Engineer: A strand tyrosine sits amid lysines and arginines on our target, small ribosomal subunit protein bS16.

The target sequence is: MVKIRLTRGGAKKRPFYHIIVTDVRSARDGRNIERVGFYNPVAQGGEKRIELDLARVDHWVKNGAQPTDKVRNLIKEATKSQAAAA

The starting 93-residue minibinder is: SPDEVYKNATEDELDAMKEFFGGPGGKAFRDFLKKKLSPKRAERIWNDFKSLTLYDVREELADDPNASPAKIRAEFKKQFDDNLAAHTAAVNQ

This is the structural model for those sequences.
């Protein structure tokens, strides 16, 4: 089973998450197949709060990858933001 | 839009959320955000603090689907304290 999920990254004293495609059938440590973006919940100034490569996300979802609930919300938010910019 | 993470929250998860986010630490942090930040940004960070804490608890307990209420509460306390410190430090920058 392939999932798209958040993994806490960067400095542990700051909230920051990588958005990662993983294979949860790995018994040890959920293997990182591809990093498709990040989420910075405390972004300020010119910092990006959400970055997602939506073409790669669409590819994985069409091939059966399951986003977690929080990632689904982030995909919706990023899709809305990119549509408005277009 | 409200985070979908709460849609399928168990009674034990909801109890822990009420205890920590509705307790003195959560109330103090929410007041801190309101003093430091615009209303819109304070609300966004508050909602993310809650949903990401629940998310982090679920990720840590993913291999224990029958975790006891006490274990769930203990993991919530750990993640709440860690995320509170991390969010406070980030907002103070």
């Amino acid at each position: 089973m392939v999932k798209i999920r958040l993994t806490r990254g960067g400095a542990k004293k700051r909230p920051f998450y990588h958005i990662i495609v993983t294979d949860v059938r790995s018994a040890r440590d959920g293997r990182n197949i591809e990093r498709v973006g990040f989420y910075n919940p405390v972004a300020q100034g010119g910092e990006k709060r959400i970055e997602l490569d939506l073409a790669r996300v669409d590819h994985w979802v069409k091939n059966g990858a399951q986003p977690t609930d929080k990632v689904r919300n982030l995909i919706k938010e990023a899709t809305k933001s990119q549509a408005a910019a277009a | 839009s409200p985070d979908e993470v709460y849609k399928n929250a168990t009674e034990d998860e909801l109890d822990a959320m009420k205890e920590f986010f509705g307790g003195p630490g959560g109330k103090a942090f929410r007041d801190f955000l309101k003093k430091k930040l615009s209303p819109k940004r304070a609300e966004r960070i508050w909602n993310d603090f809650k949903s990401l804490t629940l998310y982090d608890v679920r990720e840590e307990l993913a291999d224990d689907p029958n975790a006891s209420p006490a274990k769930i509460r203990a993991e919530f306390k750990k993640q709440f304290d860690d995320n509170l410190a991390a969010h406070t430090a980030a907002v103070n920058q």

Analyst: That is target Y17, facing the binder's third helix. All structures and binding effects here are computed rather than measured.

Engineer: Does the binder gain or lose affinity with D to E at position 3, H to M at 87 and A to K at 89?

Analyst: It loses predicted affinity. In helix 4, M87 adds target P41 to its contacts, but neighbouring binder A86 loses target K13 and R14. Positions 3 and 89 make no lasting contact.

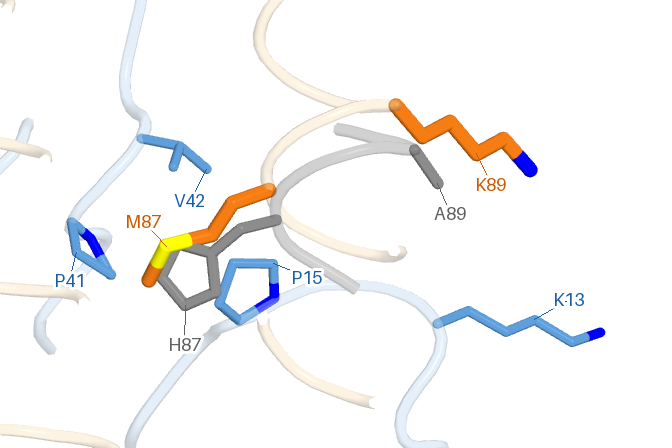
H to M at position 87 and A to K at 89, old side chains gray and new orange, with target K13, P15, P41 and V42 blue. Each close-up shows one of several predicted models, with close polar atoms joined by dashes; the discussion ignores those that don't recur across predictions.

Engineer: Would it bind better or worse after E to Y at position 4 and H to E at 87?

Analyst: Far worse, as modelled. Loop position 4 trades a salt bridge with target K76 for a hydrogen bond to N73, while position 87 loses target V42, a nonpolar neighbour probably unsuited to glutamate.

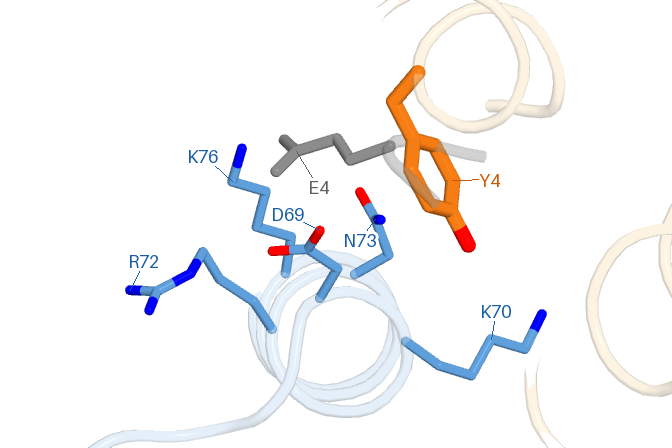
E to Y at position 4, with target N73 and K76.

Engineer: Do Y to N at position 55 and D to A at 56 improve recognition?

Analyst: No, predicted recognition worsens greatly. These smaller helix 3 residues give up hydrogen bonds to target Y17 and the L6 backbone, along with much of their packing.

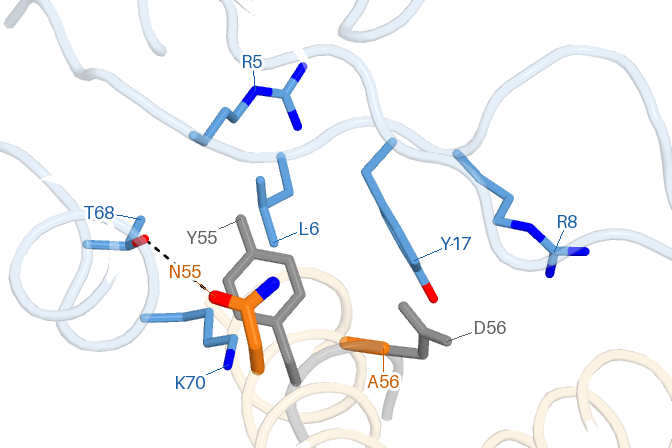
Y to N at position 55 and D to A at 56, with target L6, Y17 and K70.

Engineer: Categorise D to E at position 48 with E to I at 59.

Analyst: Strongly affinity-reducing in the prediction, with no reliable pose. Both helix 3 acids originally form salt bridges, D48 with target R49 and K70, and E59 with target R5; disturbing either could matter.

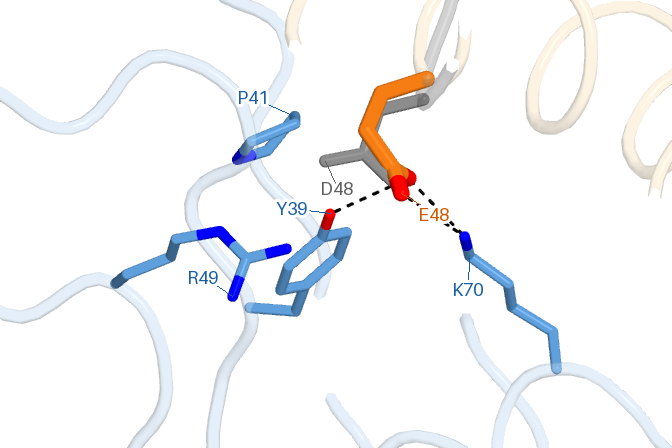
D to E at position 48, with target Y39, R49 and K70.

Engineer: Is affinity gained or lost with E to R at position 4 and D to S at 56?

Analyst: Neither; predicted affinity is about unchanged. Position 4 switches its salt bridge from target K76 to D69, possibly offsetting serine's weaker contact with target Y17.

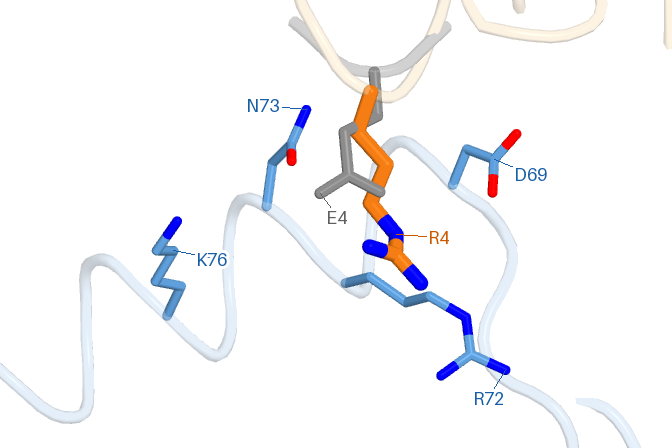
E to R at position 4, with target D69, R72 and K76.

Engineer: Better or worse after R to H at position 41, R to K at 44 and A to P at 89?

Analyst: Far worse, by prediction. In helix 3, position 41 loses its hydrogen bond to the target's A43 backbone, and 44 stops resting against target R49. Proline may also distort helix 4.

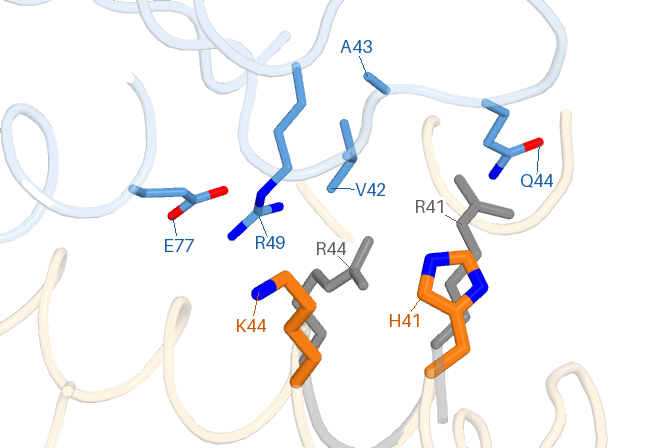
R to H at position 41 and R to K at 44, with target A43, Q44 and R49.

Engineer: Does recognition improve with E to S at position 4, R to K at 41 and A to I at 90?

Analyst: No, computed recognition falls sharply. Binder K41 keeps the backbone bond and I90 adds packing, but the bridge to target K76 disappears. The contacts don't readily explain so large a drop.

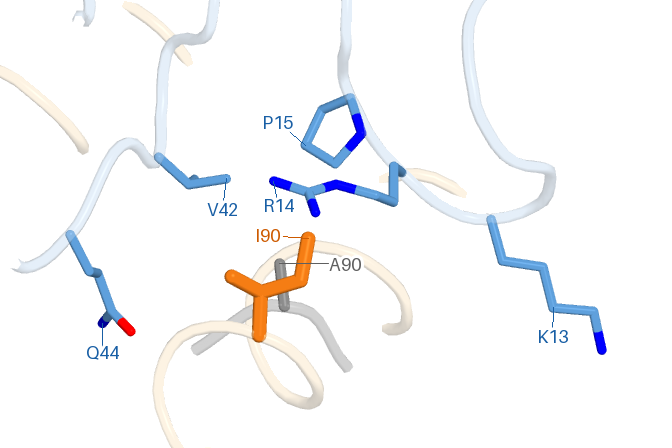
A to I at position 90, with target R14, P15 and V42.

Engineer: How would you classify E to D at position 4 with A to L at 90?

Analyst: As strongly reducing predicted affinity, with no dependable placement. Binder A90 sits against target V42, where leucine may be too bulky, though the shorter acid could contribute.

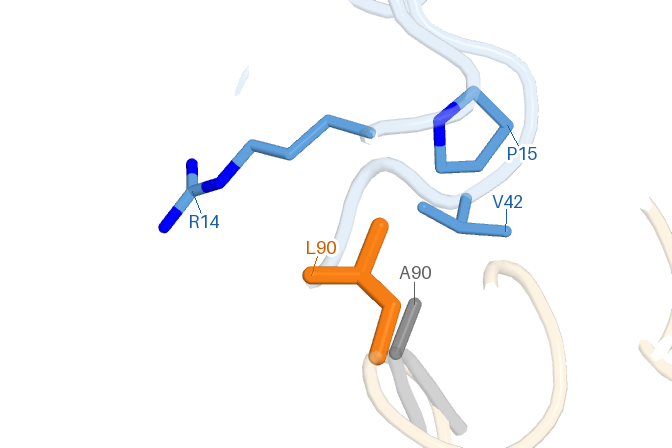
A to L at position 90, with target R14, P15 and V42.

Engineer: Does the mutant with D to F at position 56 and A to E at 62 gain or lose affinity?

Analyst: It gains predicted affinity, replacing the start as the best design so far. Binder F56 gives up a hydrogen bond but lies against target R8 and Y17. Loop position 62, previously unengaged, pairs its new negative charge with target K3 and R5.

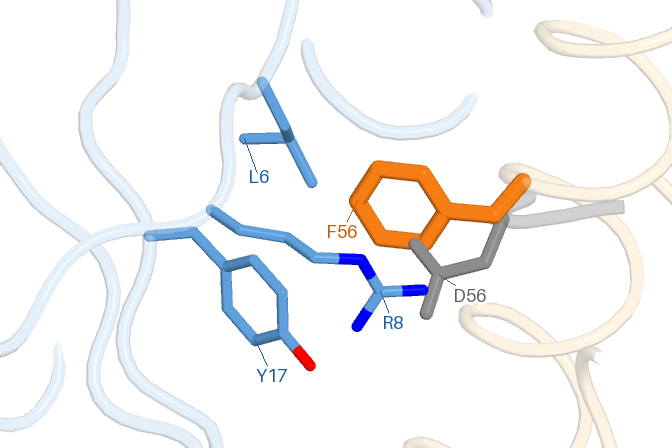
D to F at position 56, with target L6, R8 and Y17.

Engineer: Would that design bind better or worse after D to G at position 48, L to E at 61 and E to W at 62?

Analyst: Far worse is the expectation, and the pose is uncertain. The acids pairing with target R49, K70, K3 and R5 from positions 48 and 62 are removed, and glycine may loosen helix 3.

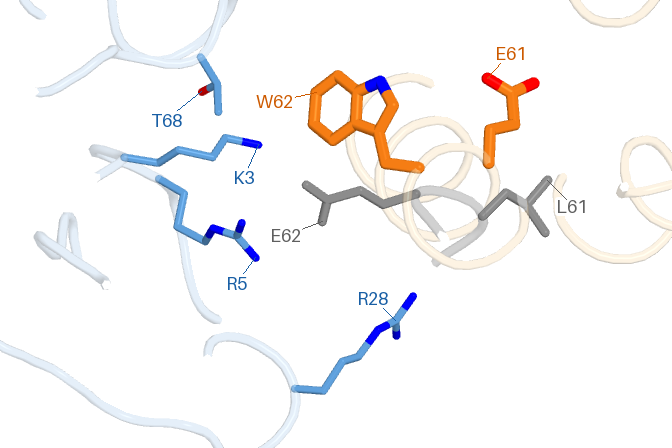
L to E at position 61 and E to W at 62, overlaid on the earlier pose, with target K3 and R5.

Engineer: Do R to H at position 44, Y to K at 55 and F to H at 56 improve recognition?

Analyst: No, modelled recognition is much poorer, with no trustworthy pose. Lysine would put positive charge beside target K70, where the tyrosine packs, so repulsion is one possibility.

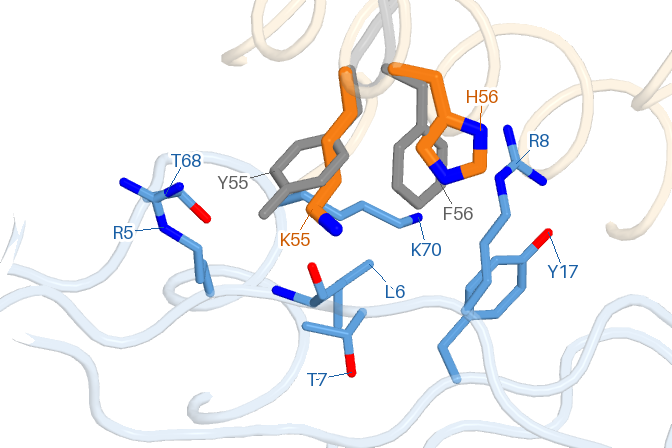
Y to K at position 55 and F to H at 56, overlaid on the earlier pose, with target R8, Y17 and K70.

Engineer: Categorise D to E at position 3, D to H at 48 and E to A at 59.

Analyst: Strongly affinity-reducing, as computed, and no convincing complex emerges. Removing the acids facing target R49, K70, K3 and R5 plausibly spoils the charge match.

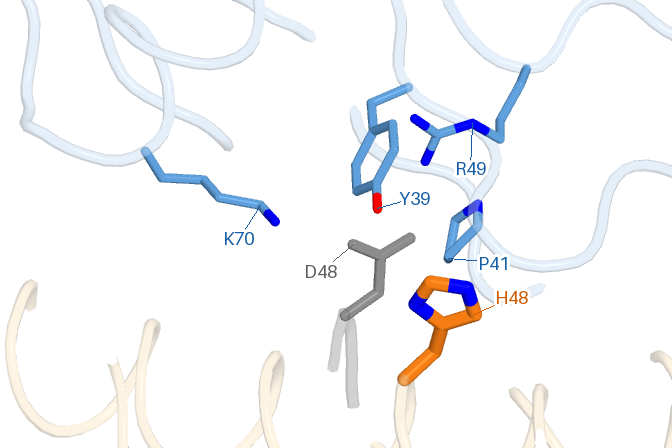
D to H at position 48, with target Y39, R49 and K70.

Engineer: Gain or loss for Y to F at position 55, F to L at 56 and E to F at 60?

Analyst: A large predicted loss. Binder F55 keeps its packing but lacks the hydroxyl that bonds to target L6. Binder L56 only grazes target Y17, and position 60 stays unengaged.

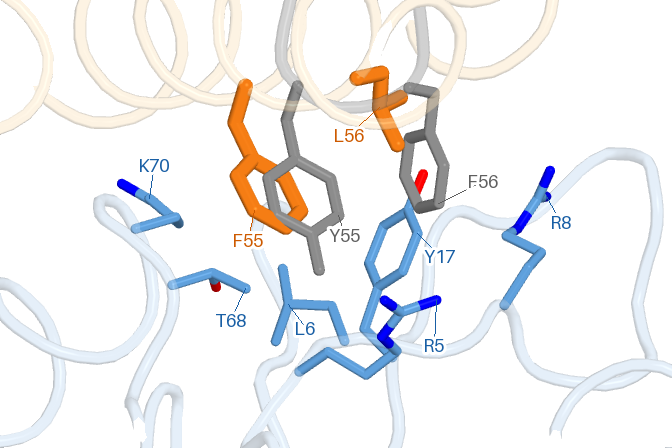
Y to F at position 55 and F to L at 56, with target L6, R8 and Y17.

Engineer: Is binding better or worse after I to L at position 72 and H to F at 87?

Analyst: Better, as predicted, and both carry forward. Position 87 extends its contact from target P15 to P41 and V42, a nonpolar patch that likely suits phenylalanine. Binder L72 makes no stable contact, though its effect isn't isolated.

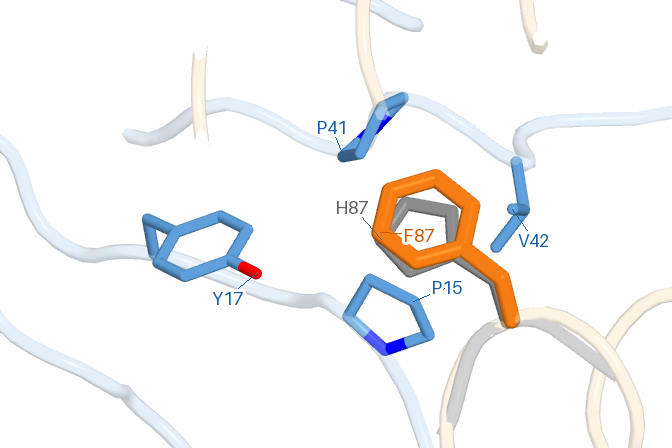
H to F at position 87, with target P15, P41 and V42.

Engineer: Do D to E at position 48 and Y to R at 55 confer improved recognition?

Analyst: No, predicted recognition drops steeply, and the binder shifts. Position 48 loses target P41 and R49, while 55 loses its hydrogen bonds to target L6 and T68.

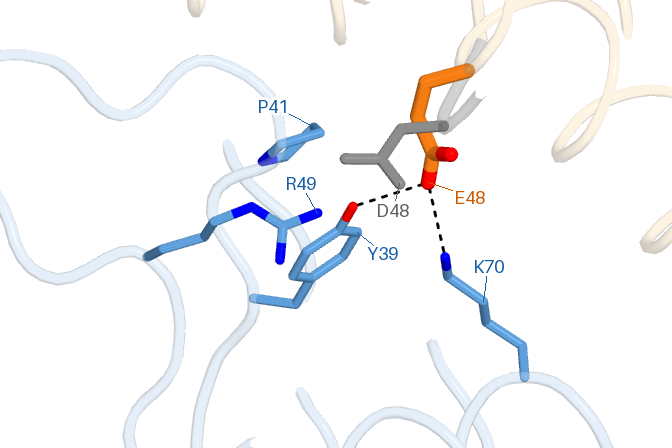
D to E at position 48, with target P41, R49 and K70.

Engineer: Which category fits Y to N at position 55, D to I at 82 and N to E at 83?

Analyst: Affinity-enhancing by prediction, giving a new best design so far. From helix 4, I82 leans on target R8, while E83 forms a salt bridge with it and a hydrogen bond to target Y17. Binder N55 again keeps only target K70, so those gains may outweigh its losses.

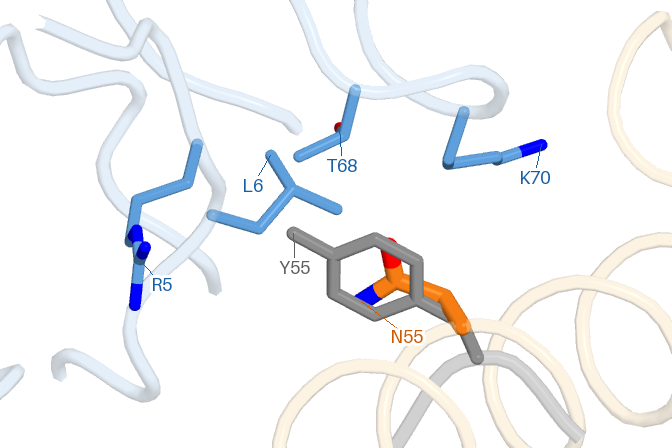
Y to N at position 55, with target L6, T68 and K70.

Engineer: Does affinity rise or fall with D to N at position 48 and Q to L at 93?

Analyst: Predicted affinity falls. Binder N48 still hydrogen-bonds to target Y39 but loses the R49 salt bridge, suggesting that charge matters. Terminal position 93 stays off the interface.

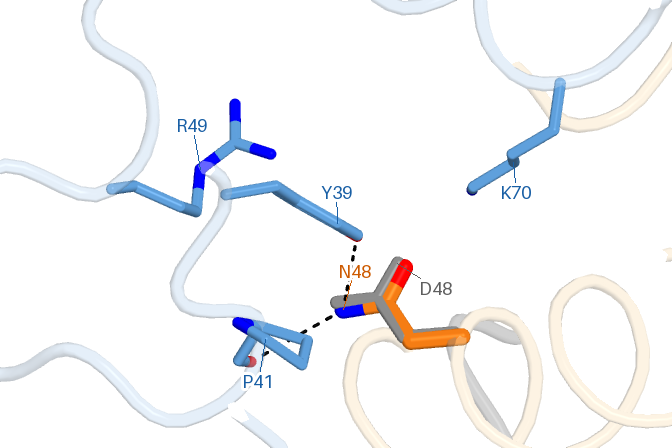
D to N at position 48, with target Y39, P41 and R49.

Engineer: Better or worse after I to M at position 45 and F to H at 56?

Analyst: Worse, as modelled. M45 in helix 3 meets target V42. Binder H56 hydrogen-bonds to target Y17 but loses L6 and R8, so broader packing seems more valuable there.

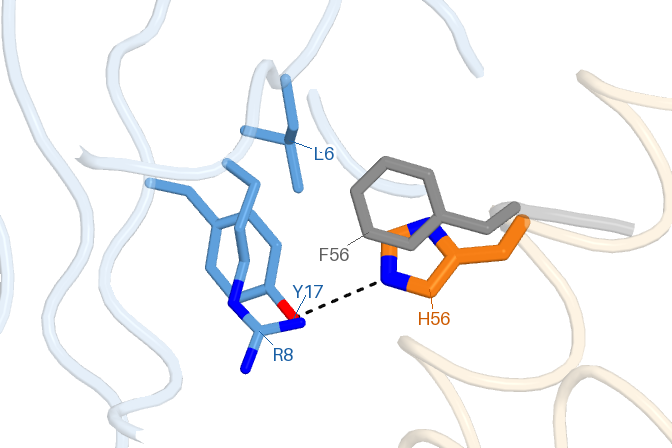
F to H at position 56, with target L6, R8 and Y17.

Engineer: Which design is best overall?

Analyst: The one carrying N55, F56, E62, L72, I82, E83 and F87. It is predicted to bind far better than the start, with a confidently modelled interface.

Its sequence is: SPDEVYKNATEDELDAMKEFFGGPGGKAFRDFLKKKLSPKRAERIWNDFKSLTLNFVREELEDDPNASPAKLRAEFKKQFDIELAAFTAAVNQ

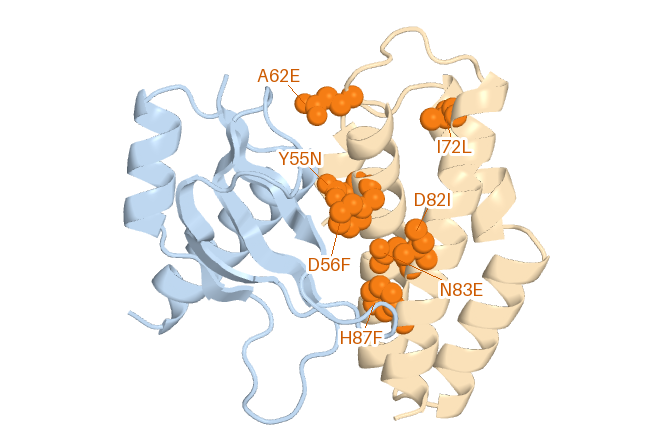
The final complex, target pale blue and binder pale orange, with side chains changed from the start as orange spheres.

Engineer: What does this target want from a binder?

Analyst: The predictions favor acids facing its positive charges: aspartate at position 48 for target R49, glutamates at 59 and 62 for the target's K3 and R5 patch, and glutamate at 83 for target R8. They also favor nonpolar packing: phenylalanine at 56 against target L6, R8 and Y17, isoleucine at 82 against target R8, and phenylalanine at 87 against target P15, P41 and V42.

They disfavor replacing binder D48 or R41, placing positive charge at 55, or enlarging binder A90. Every mutant combines substitutions, so each single-position preference remains an inference.